# Side-chain swaps in a nanobody against a heavy metal transporter

The target is a heavy metal transporter from an Actinomycetes bacterium.

Target sequence, possibly a single domain: MNTTTSFAIIGMTCGHCVSVVTRALTDLPGFVSVDVELVPGGPSPITLISQEPVASADFAKLIETLIDQEGYEVAWS

Starting nanobody, numbered sequentially along the chain: QVQLVESGGGLVQAGDSLRLSCAASGRTSRVLTMAWFRQAPGKEREFVAAILLIIERPYYADSVRGRFTISKDNAKNTVNLRMNSLKSEDTAIYYCAAFSRVGLSNIEDPRNVDYWGQGTQVTVSS

Computed backbone of the complex, before any changes:
């Protein structure tokens, strides 16, 4: 069963930023796919699909850790 | 640089328990997962157990599930491996490993390990 996680990333300005973020998110447990809608200068929406049965709060910590390490910030909706 | 120091190895009899510890020091801020691998004579290093440090989520190889427990010490970059019901086939050099990753498929492959400890010998006699 797939789980959809929606959030935004602040600080992305170009396609290279999208590539960095996308590669980082592929490390998540149970990763299936990610869609990024780049919004330069604002929150860029992310839709992440995964199958790992990790509690939502723990999964959010992993997402934040991976994104913070690349120099970006996660914004939760 | 990350340094990993294992302790707790030794000689025990089948059915006994042992506890291994691994302390990480140095620039540990990017260490996201710690794991144990083992290597028996004439064999490749094989995955034993891992723990995702941020969420304290453990993972185990099938051969040790239910007998071994990996855990993280509070307030330290130290992990423990409690090994119960030891068998002669558990005899190996046990290596601590550290990763800057959290993905399960990446952490079972010893080629993806970022830092290795020197290893500690565990010998289980019958």
């Amino acid at each position: 069963m797939n789980t959809t996680t929606s959030f935004a990333i602040i600080g992305m300005t170009c396609g290279h930023c999208v590539s960095v973020v996308t590669r980082a998110l592929t490390d998540l447990p149970g990763f299936v796919s990610v869609d990024v809608e780049l919004v330069p200068g604002g929150p860029s929406p992310i839709t992440l699909i995964s199958q790992e049965p990790v509690a939502s709060a723990d999964f959010a910590k992993l997402i934040e850790t991976l994104i913070d390490q690349e120099g970006y910030e996660v914004a939760w909706s | 640089q990350v340094q990993l120091v294992e302790s707790g190895g030794g000689l025990v009899q089948a059915g006994d328990s042992l506890r291994l510890s691994c302390a990480a020091s140095g620039r540990t801020s990017r260490v996201l997962t710690m794991a144990w691998f083992r290597q028996a004579p004439g064999k490749e290093r094989e995955f034993v157990a891992a723990i995702l440090l941020i969420i304290e989520r453990p993972y185990y190889a099938d051969s040790v599930r239910g007998r071994f427990t990996i855990s993280k010490d509070n307030a330290k970059n130290t992990v423990n491996l409690r090994m119960n019901s030891l068998k002669s086939e558990d005899t190996a050099i046990y290596y601590c490993a550290a990763f800057s990753r959290v993905g399960l498929s990446n952490i079972e492959d010893p080629r993806n390990v970022d830092y290795w400890g020197q290893g500690t010998q565990v010998t289980v006699s019958s």

All structures and binding changes here are predictions of a computational model, not measurements.

## Gly103Tyr

Per the model, binding after Gly103Tyr moves neither up nor down relative to the starting design. Gly103, in the binder's CDR3 loop, hydrogen-bonds through its backbone to target Asp27, whereas tyrosine finds no lasting partner. The binder shifts, and its Arg101 gains contacts with target Gln69 and Glu70, which may offset the loss. The starting design remains the current lead.

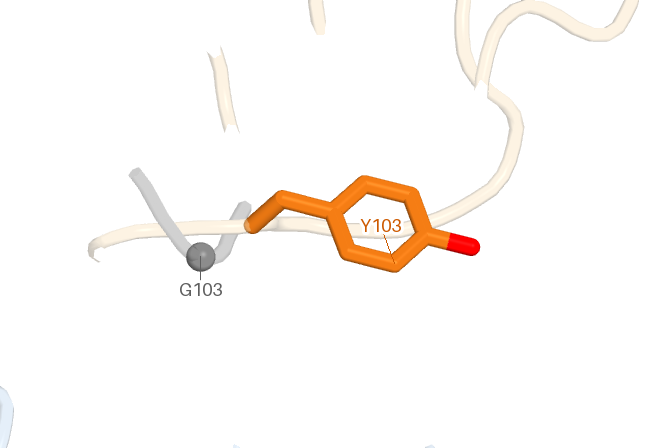
Gly103Tyr, with the old binder laid onto the new pose, the old side chain gray and the new one orange; target residues, blue in other close-ups, are too distant to appear. Each close-up shows one of several predicted models, with close polar atoms joined by dashes; the text follows the consensus of the predictions, so the two can differ.

## Ile55Ala/Val102Lys

Binding after Ile55Ala/Val102Lys is predicted to be far weaker, and the pair is dropped. In the current lead, CDR2 residue Ile55 rests against target Asp58, Lys61 and Leu62, while CDR3 residue Val102 meets target Asp27. The model cannot place the variant reliably. Alanine removes nonpolar surface and lysine adds length and charge, so either could be responsible.

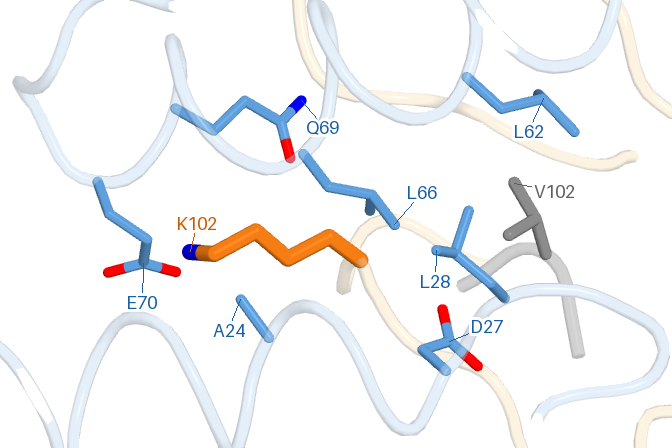
Val102Lys, laid onto the earlier pose, with target Asp27, Leu28, Leu62 and Leu66.

## Gly103Asn/Asn106Ala

Adding Gly103Asn/Asn106Ala to the binder is expected to make binding tighter. Asn103 keeps glycine's backbone hydrogen bonds to target Asp27 and also packs against that residue. Ala106 gives up a hydrogen bond to the same aspartate, while binder Arg101 gains a salt bridge to it. CDR3 plausibly fits better around Asp27, though neither swap can be credited alone. This variant becomes the current lead.

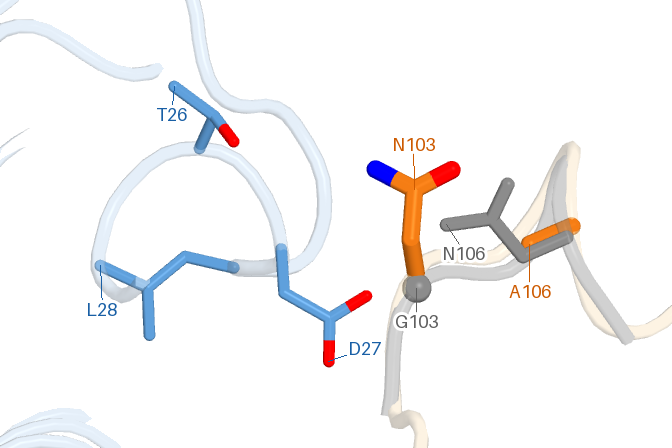
Gly103Asn/Asn106Ala with target Thr26, Asp27 and Leu28.

## Arg30Gln/Leu104Lys

Per the model, Arg30Gln/Leu104Lys leaves binding about level with the current lead. In CDR1, glutamine only grazes target Gln69, where arginine packed, but binder Leu32 takes up contact there. In CDR3, lysine loses leucine's faint touch on target Glu52. These contacts appear minor or replaceable, and neither swap is kept.

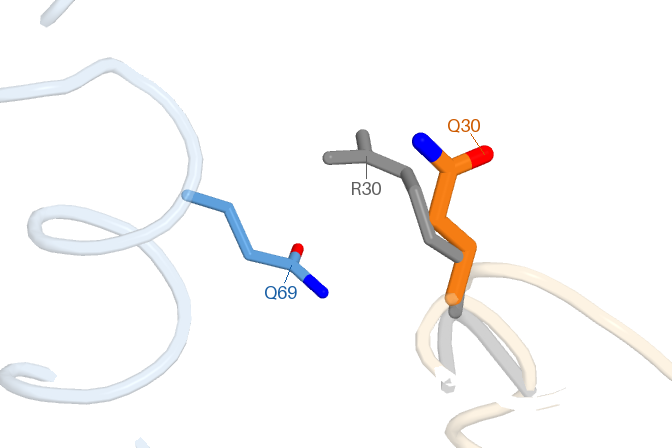
Arg30Gln with target Gln69.

## Leu32Lys/Arg57Met/Arg101Lys

Computed binding after Leu32Lys/Arg57Met/Arg101Lys is weaker, so the current lead stands. Lys32 loses leucine's light contact with the target helix around Thr65. In CDR2, Met57 trades a hydrogen bond to the backbone of target Pro53 for packing against Pro29 and Val54. Binder Lys101 lies against target Gln69, without arginine's salt bridge to Asp27. That loss may matter, but the binder also shifts, and its Ile55 leaves target Lys61 and Leu62.

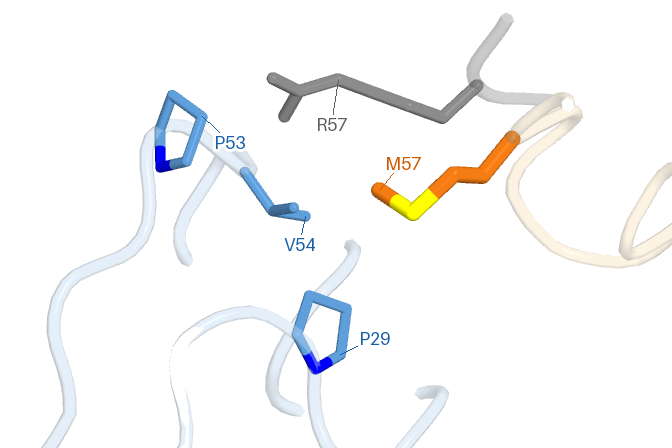
Arg57Met with target Pro29, Pro53 and Val54.

## Arg30Lys/Ile55Leu

Adding Arg30Lys/Ile55Leu should, by prediction, weaken binding. Lys30 scarcely reaches target Gln69, and Leu55 holds target Asp58 and Leu62 but loses Lys61. Binder Ile54 gains contact with that helix, while binder Asn103 loses part of its hold on target Asp27. Leucine's different branching may suit the helix less well, although its effect is not isolated. Both swaps are discarded.

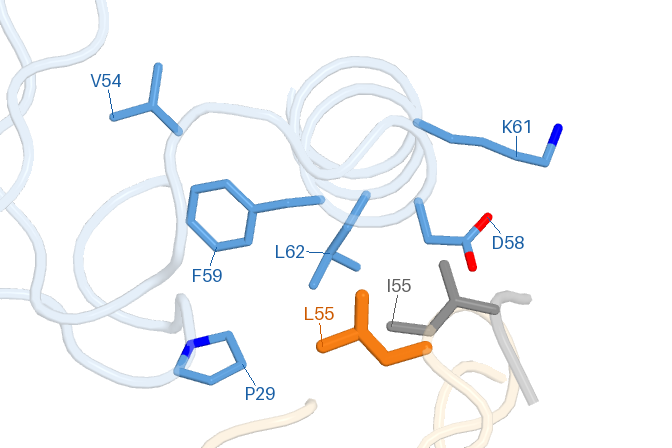
Ile55Leu with target Asp58, Lys61, Leu62 and nearby residues.

## Leu52Ile/Asn103Gly/Asp114Ala

Per the model, binding after Leu52Ile/Asn103Gly/Asp114Ala neither rises nor falls appreciably, and the current lead is retained. Binder position 52 only brushes the target with either side chain, and position 114 has no stable contact. The restored Gly103 loses asparagine's packing but preserves the hydrogen bonds to target Asp27, as these come from its backbone.

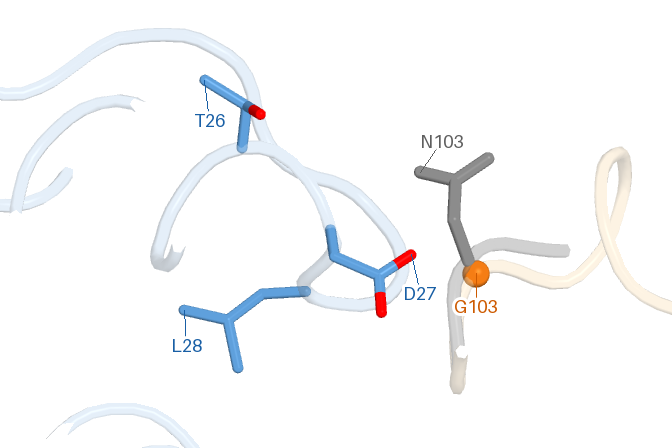
Asn103Gly with target Thr26, Asp27 and Leu28.

## Val102Lys/Asn103Ile

Binding after Val102Lys/Asn103Ile is modelled as far weaker, and the variant is set aside. Both original residues make backbone hydrogen bonds to target Asp27, and Val102 also lies against target Pro29. No dependable binding arrangement emerges without them. Lys102 again accompanies a large loss, suggesting that a long, charged side chain fits poorly here, though Ile103 may contribute.

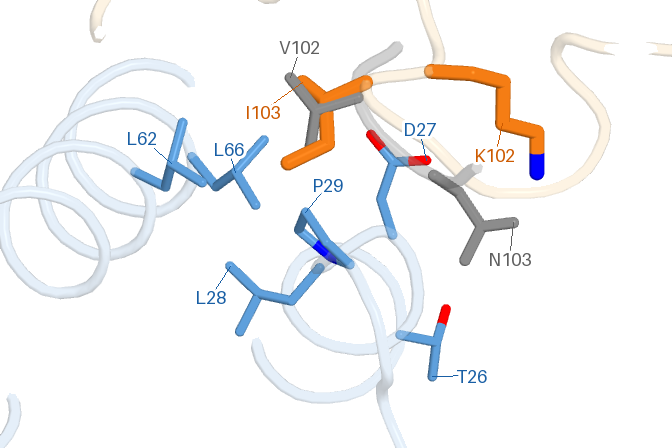
Val102Lys/Asn103Ile, laid onto the earlier pose, with target Asp27, Pro29, Leu62 and Leu66.

## Val102Pro

Adding Val102Pro alone is expected to make binding far weaker. Valine's contacts with target Asp27 and Pro29 give way to a complex too uncertain to interpret. Proline is also nonpolar, but it lacks a backbone amide hydrogen and restricts the chain's shape, so it probably disrupts the way CDR3 bonds to Asp27. Valine stays.

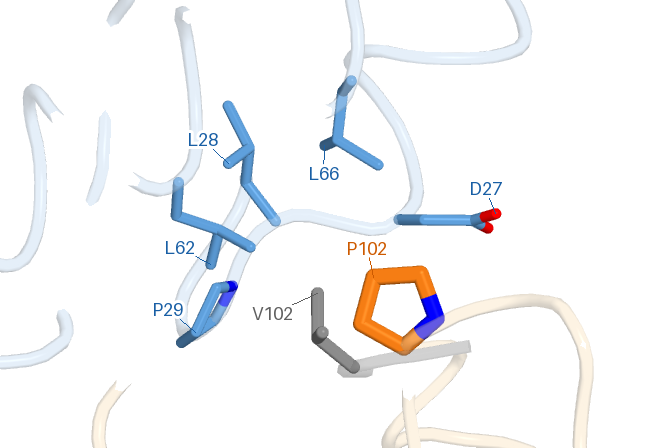
Val102Pro with target Asp27, Leu28, Pro29, Leu62 and Leu66.

## Tyr59Thr

Per the model, binding after Tyr59Thr stays about where the current lead has it. Binder Tyr59 skims target Pro29 and Glu52, and the smaller threonine makes no persistent contact. The ring therefore seems to contribute little at this edge of CDR2. The swap is not carried forward.

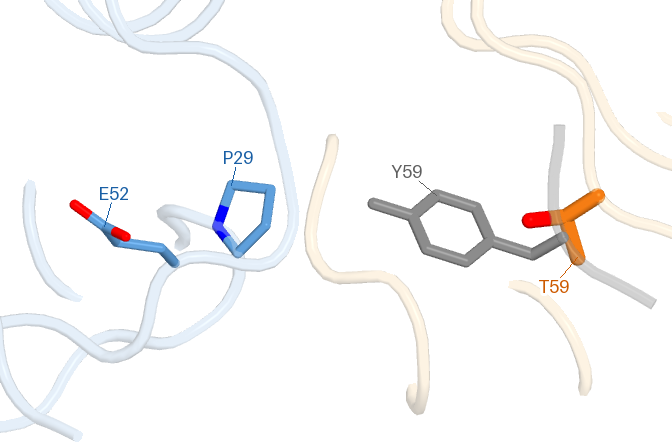
Tyr59Thr with target Pro29 and Glu52.

## Asn103Gly/Leu104Ile

Predicted binding after Asn103Gly/Leu104Ile is weaker, leaving the current lead in place. Gly103 keeps the backbone bonds to target Asp27 but not the packing, Ile104 loses a slight contact with target Glu52, and binder Arg101 loses its salt bridge. Because Asn103Gly is tolerated alongside other swaps, the cost may come from isoleucine's branching close to the backbone, or from the combination.

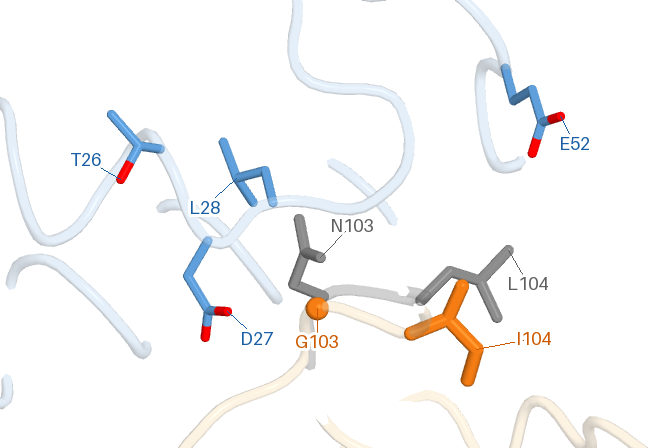
Asn103Gly/Leu104Ile with target Thr26, Asp27, Leu28 and Glu52.

## Asn103Thr/Leu104Phe

Adding Asn103Thr/Leu104Phe should make binding far weaker, the model predicts. The current lead holds target Asp27 through Asn103 and just reaches target Glu52 through Leu104, but the variant has no trustworthy placement. A branched threonine or a bulky ring could distort this stretch of CDR3, and no contacts are available to say which. Neither is kept.

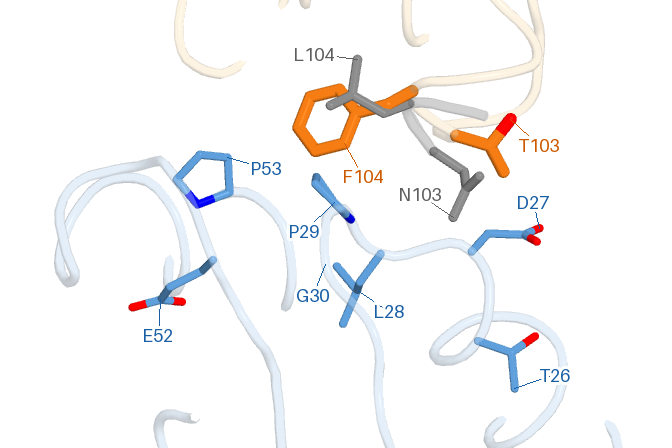
Asn103Thr/Leu104Phe with target Asp27, Pro29, Glu52 and Pro53.

## Arg57Phe

Per the model, binding after Arg57Phe moves upward relative to the current lead. Arginine's hydrogen bond to the backbone of target Pro53 is replaced by a ring lying against target Pro53 and Val54. Binder Ile55 now reaches that valine too, and binder Leu32 settles against target Gln69. This lone swap suggests that the nonpolar target loop is better served by a broad hydrophobic face than by a flexible, charged side chain. The variant becomes the current lead.

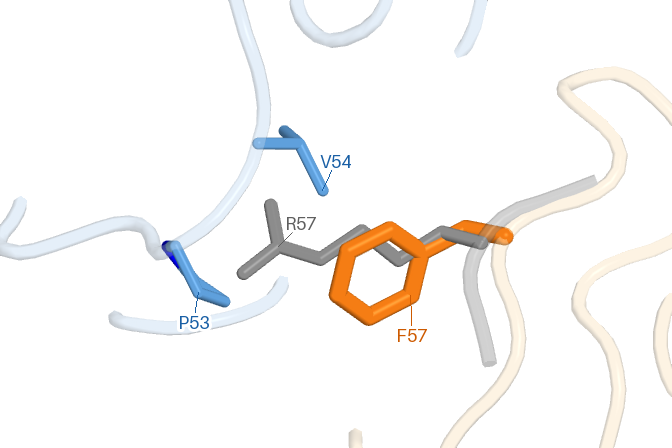
Arg57Phe with target Pro53 and Val54.

## Ser29Thr/Val31Thr/Leu52Ile

Binding after Ser29Thr/Val31Thr/Leu52Ile is computed to be far weaker, and the swaps are dropped. None of these binder positions has more than marginal target contact before or after, so their own contacts do not explain the loss. The binder shifts, separating its Leu32 from target Gln69 and its Ile55 from target Val54. An indirect effect on loop shape is possible.

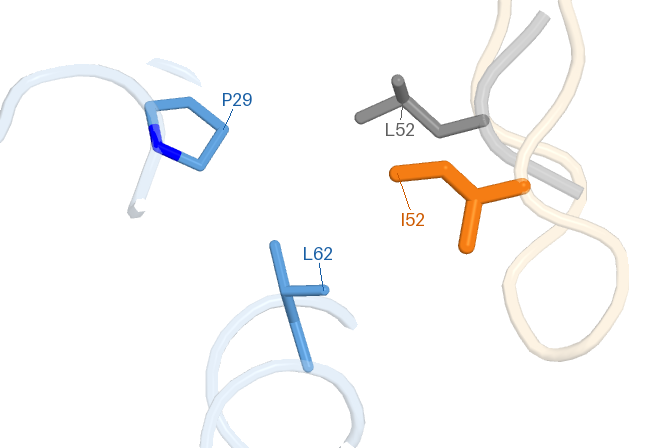
Leu52Ile with target Pro29 and Leu62.

## Ile55Leu/Phe57Leu

Adding Ile55Leu/Phe57Leu is predicted to weaken binding greatly. Leu55 still meets target Asp58, Lys61 and Leu62 but loses Val54. Leu57 only grazes that valine and loses the ring's contact with target Pro53. Both positions remain hydrophobic, so shape and reach probably matter as well. The current lead is unchanged.

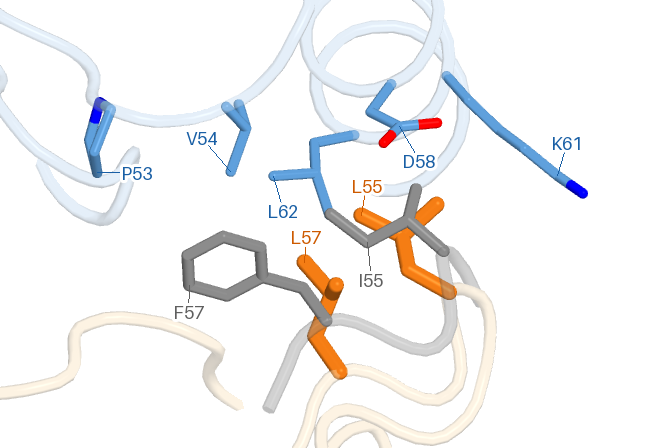
Ile55Leu/Phe57Leu with target Pro53, Val54, Asp58, Lys61 and Leu62.

## Ser29Thr/Ile54Val/Glu108Gln

Per the model, Ser29Thr/Ile54Val/Glu108Gln moves binding upward, and all three swaps are kept. Thr29 brushes target Gln69 as serine does. Binder Val54 lightly touches target Lys61 and Thr65, where isoleucine packed against Lys61, and Gln108 removes a negative charge at a position without steady contact. The contacts do not account for the gain. With Ser29Thr tolerated here and Leu52Ile earlier, Val31Thr becomes the likeliest, though unproven, cause of the loss when those three are combined.

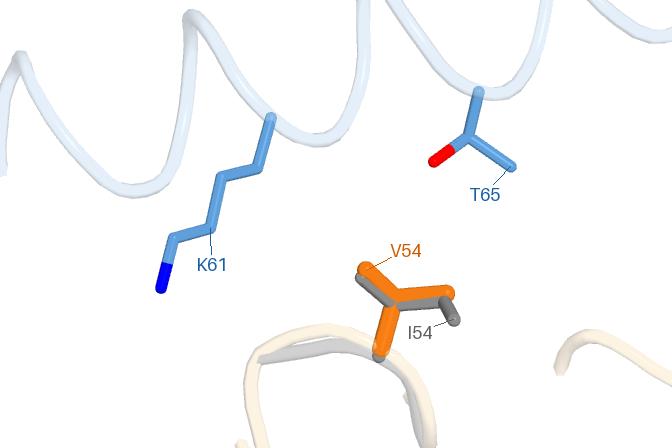
Ile54Val with target Lys61 and Thr65.

## Ser29Thr/Ile54Val/Arg57Phe/Gly103Asn/Asn106Ala/Glu108Gln

The best design overall carries these accumulated swaps. It is predicted to bind far better than the starting nanobody, through a confidently modelled interface.

Final sequence: QVQLVESGGGLVQAGDSLRLSCAASGRTTRVLTMAWFRQAPGKEREFVAAILLVIEFPYYADSVRGRFTISKDNAKNTVNLRMNSLKSEDTAIYYCAAFSRVNLSAIQDPRNVDYWGQGTQVTVSS

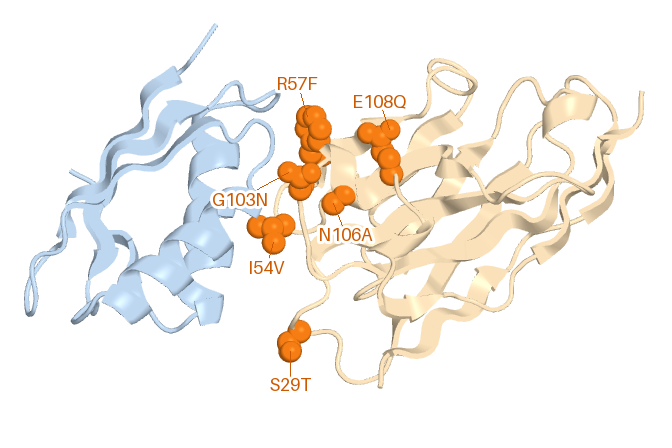
The final complex, with the target pale blue, the binder pale orange and side chains that differ from the start as orange spheres.

The predictions favor a binder whose CDR3 closes around target Asp27, with Arg101 supplying a salt bridge and the compact Val102 and Asn103 supplying backbone hydrogen bonds and packing. Glycine can serve at 103 in some settings. In CDR2, they favor branched, nonpolar Ile55 against target Val54, Asp58, Lys61 and Leu62, and aromatic Phe57 over target Pro53 and Val54, the only gain traced to a single swap. Binder Leu32 adds packing at target Gln69, and binder Leu104 at target Pro29 and Pro53.

They argue against proline at binder position 102 and, on the less direct evidence of combined swaps, against lysine there, isoleucine or threonine at 103, isoleucine or phenylalanine at 104, and leucine at 55 or 57. Even binder residues without steady target contact, such as Val31, warrant caution, since they may hold the binding loops in shape.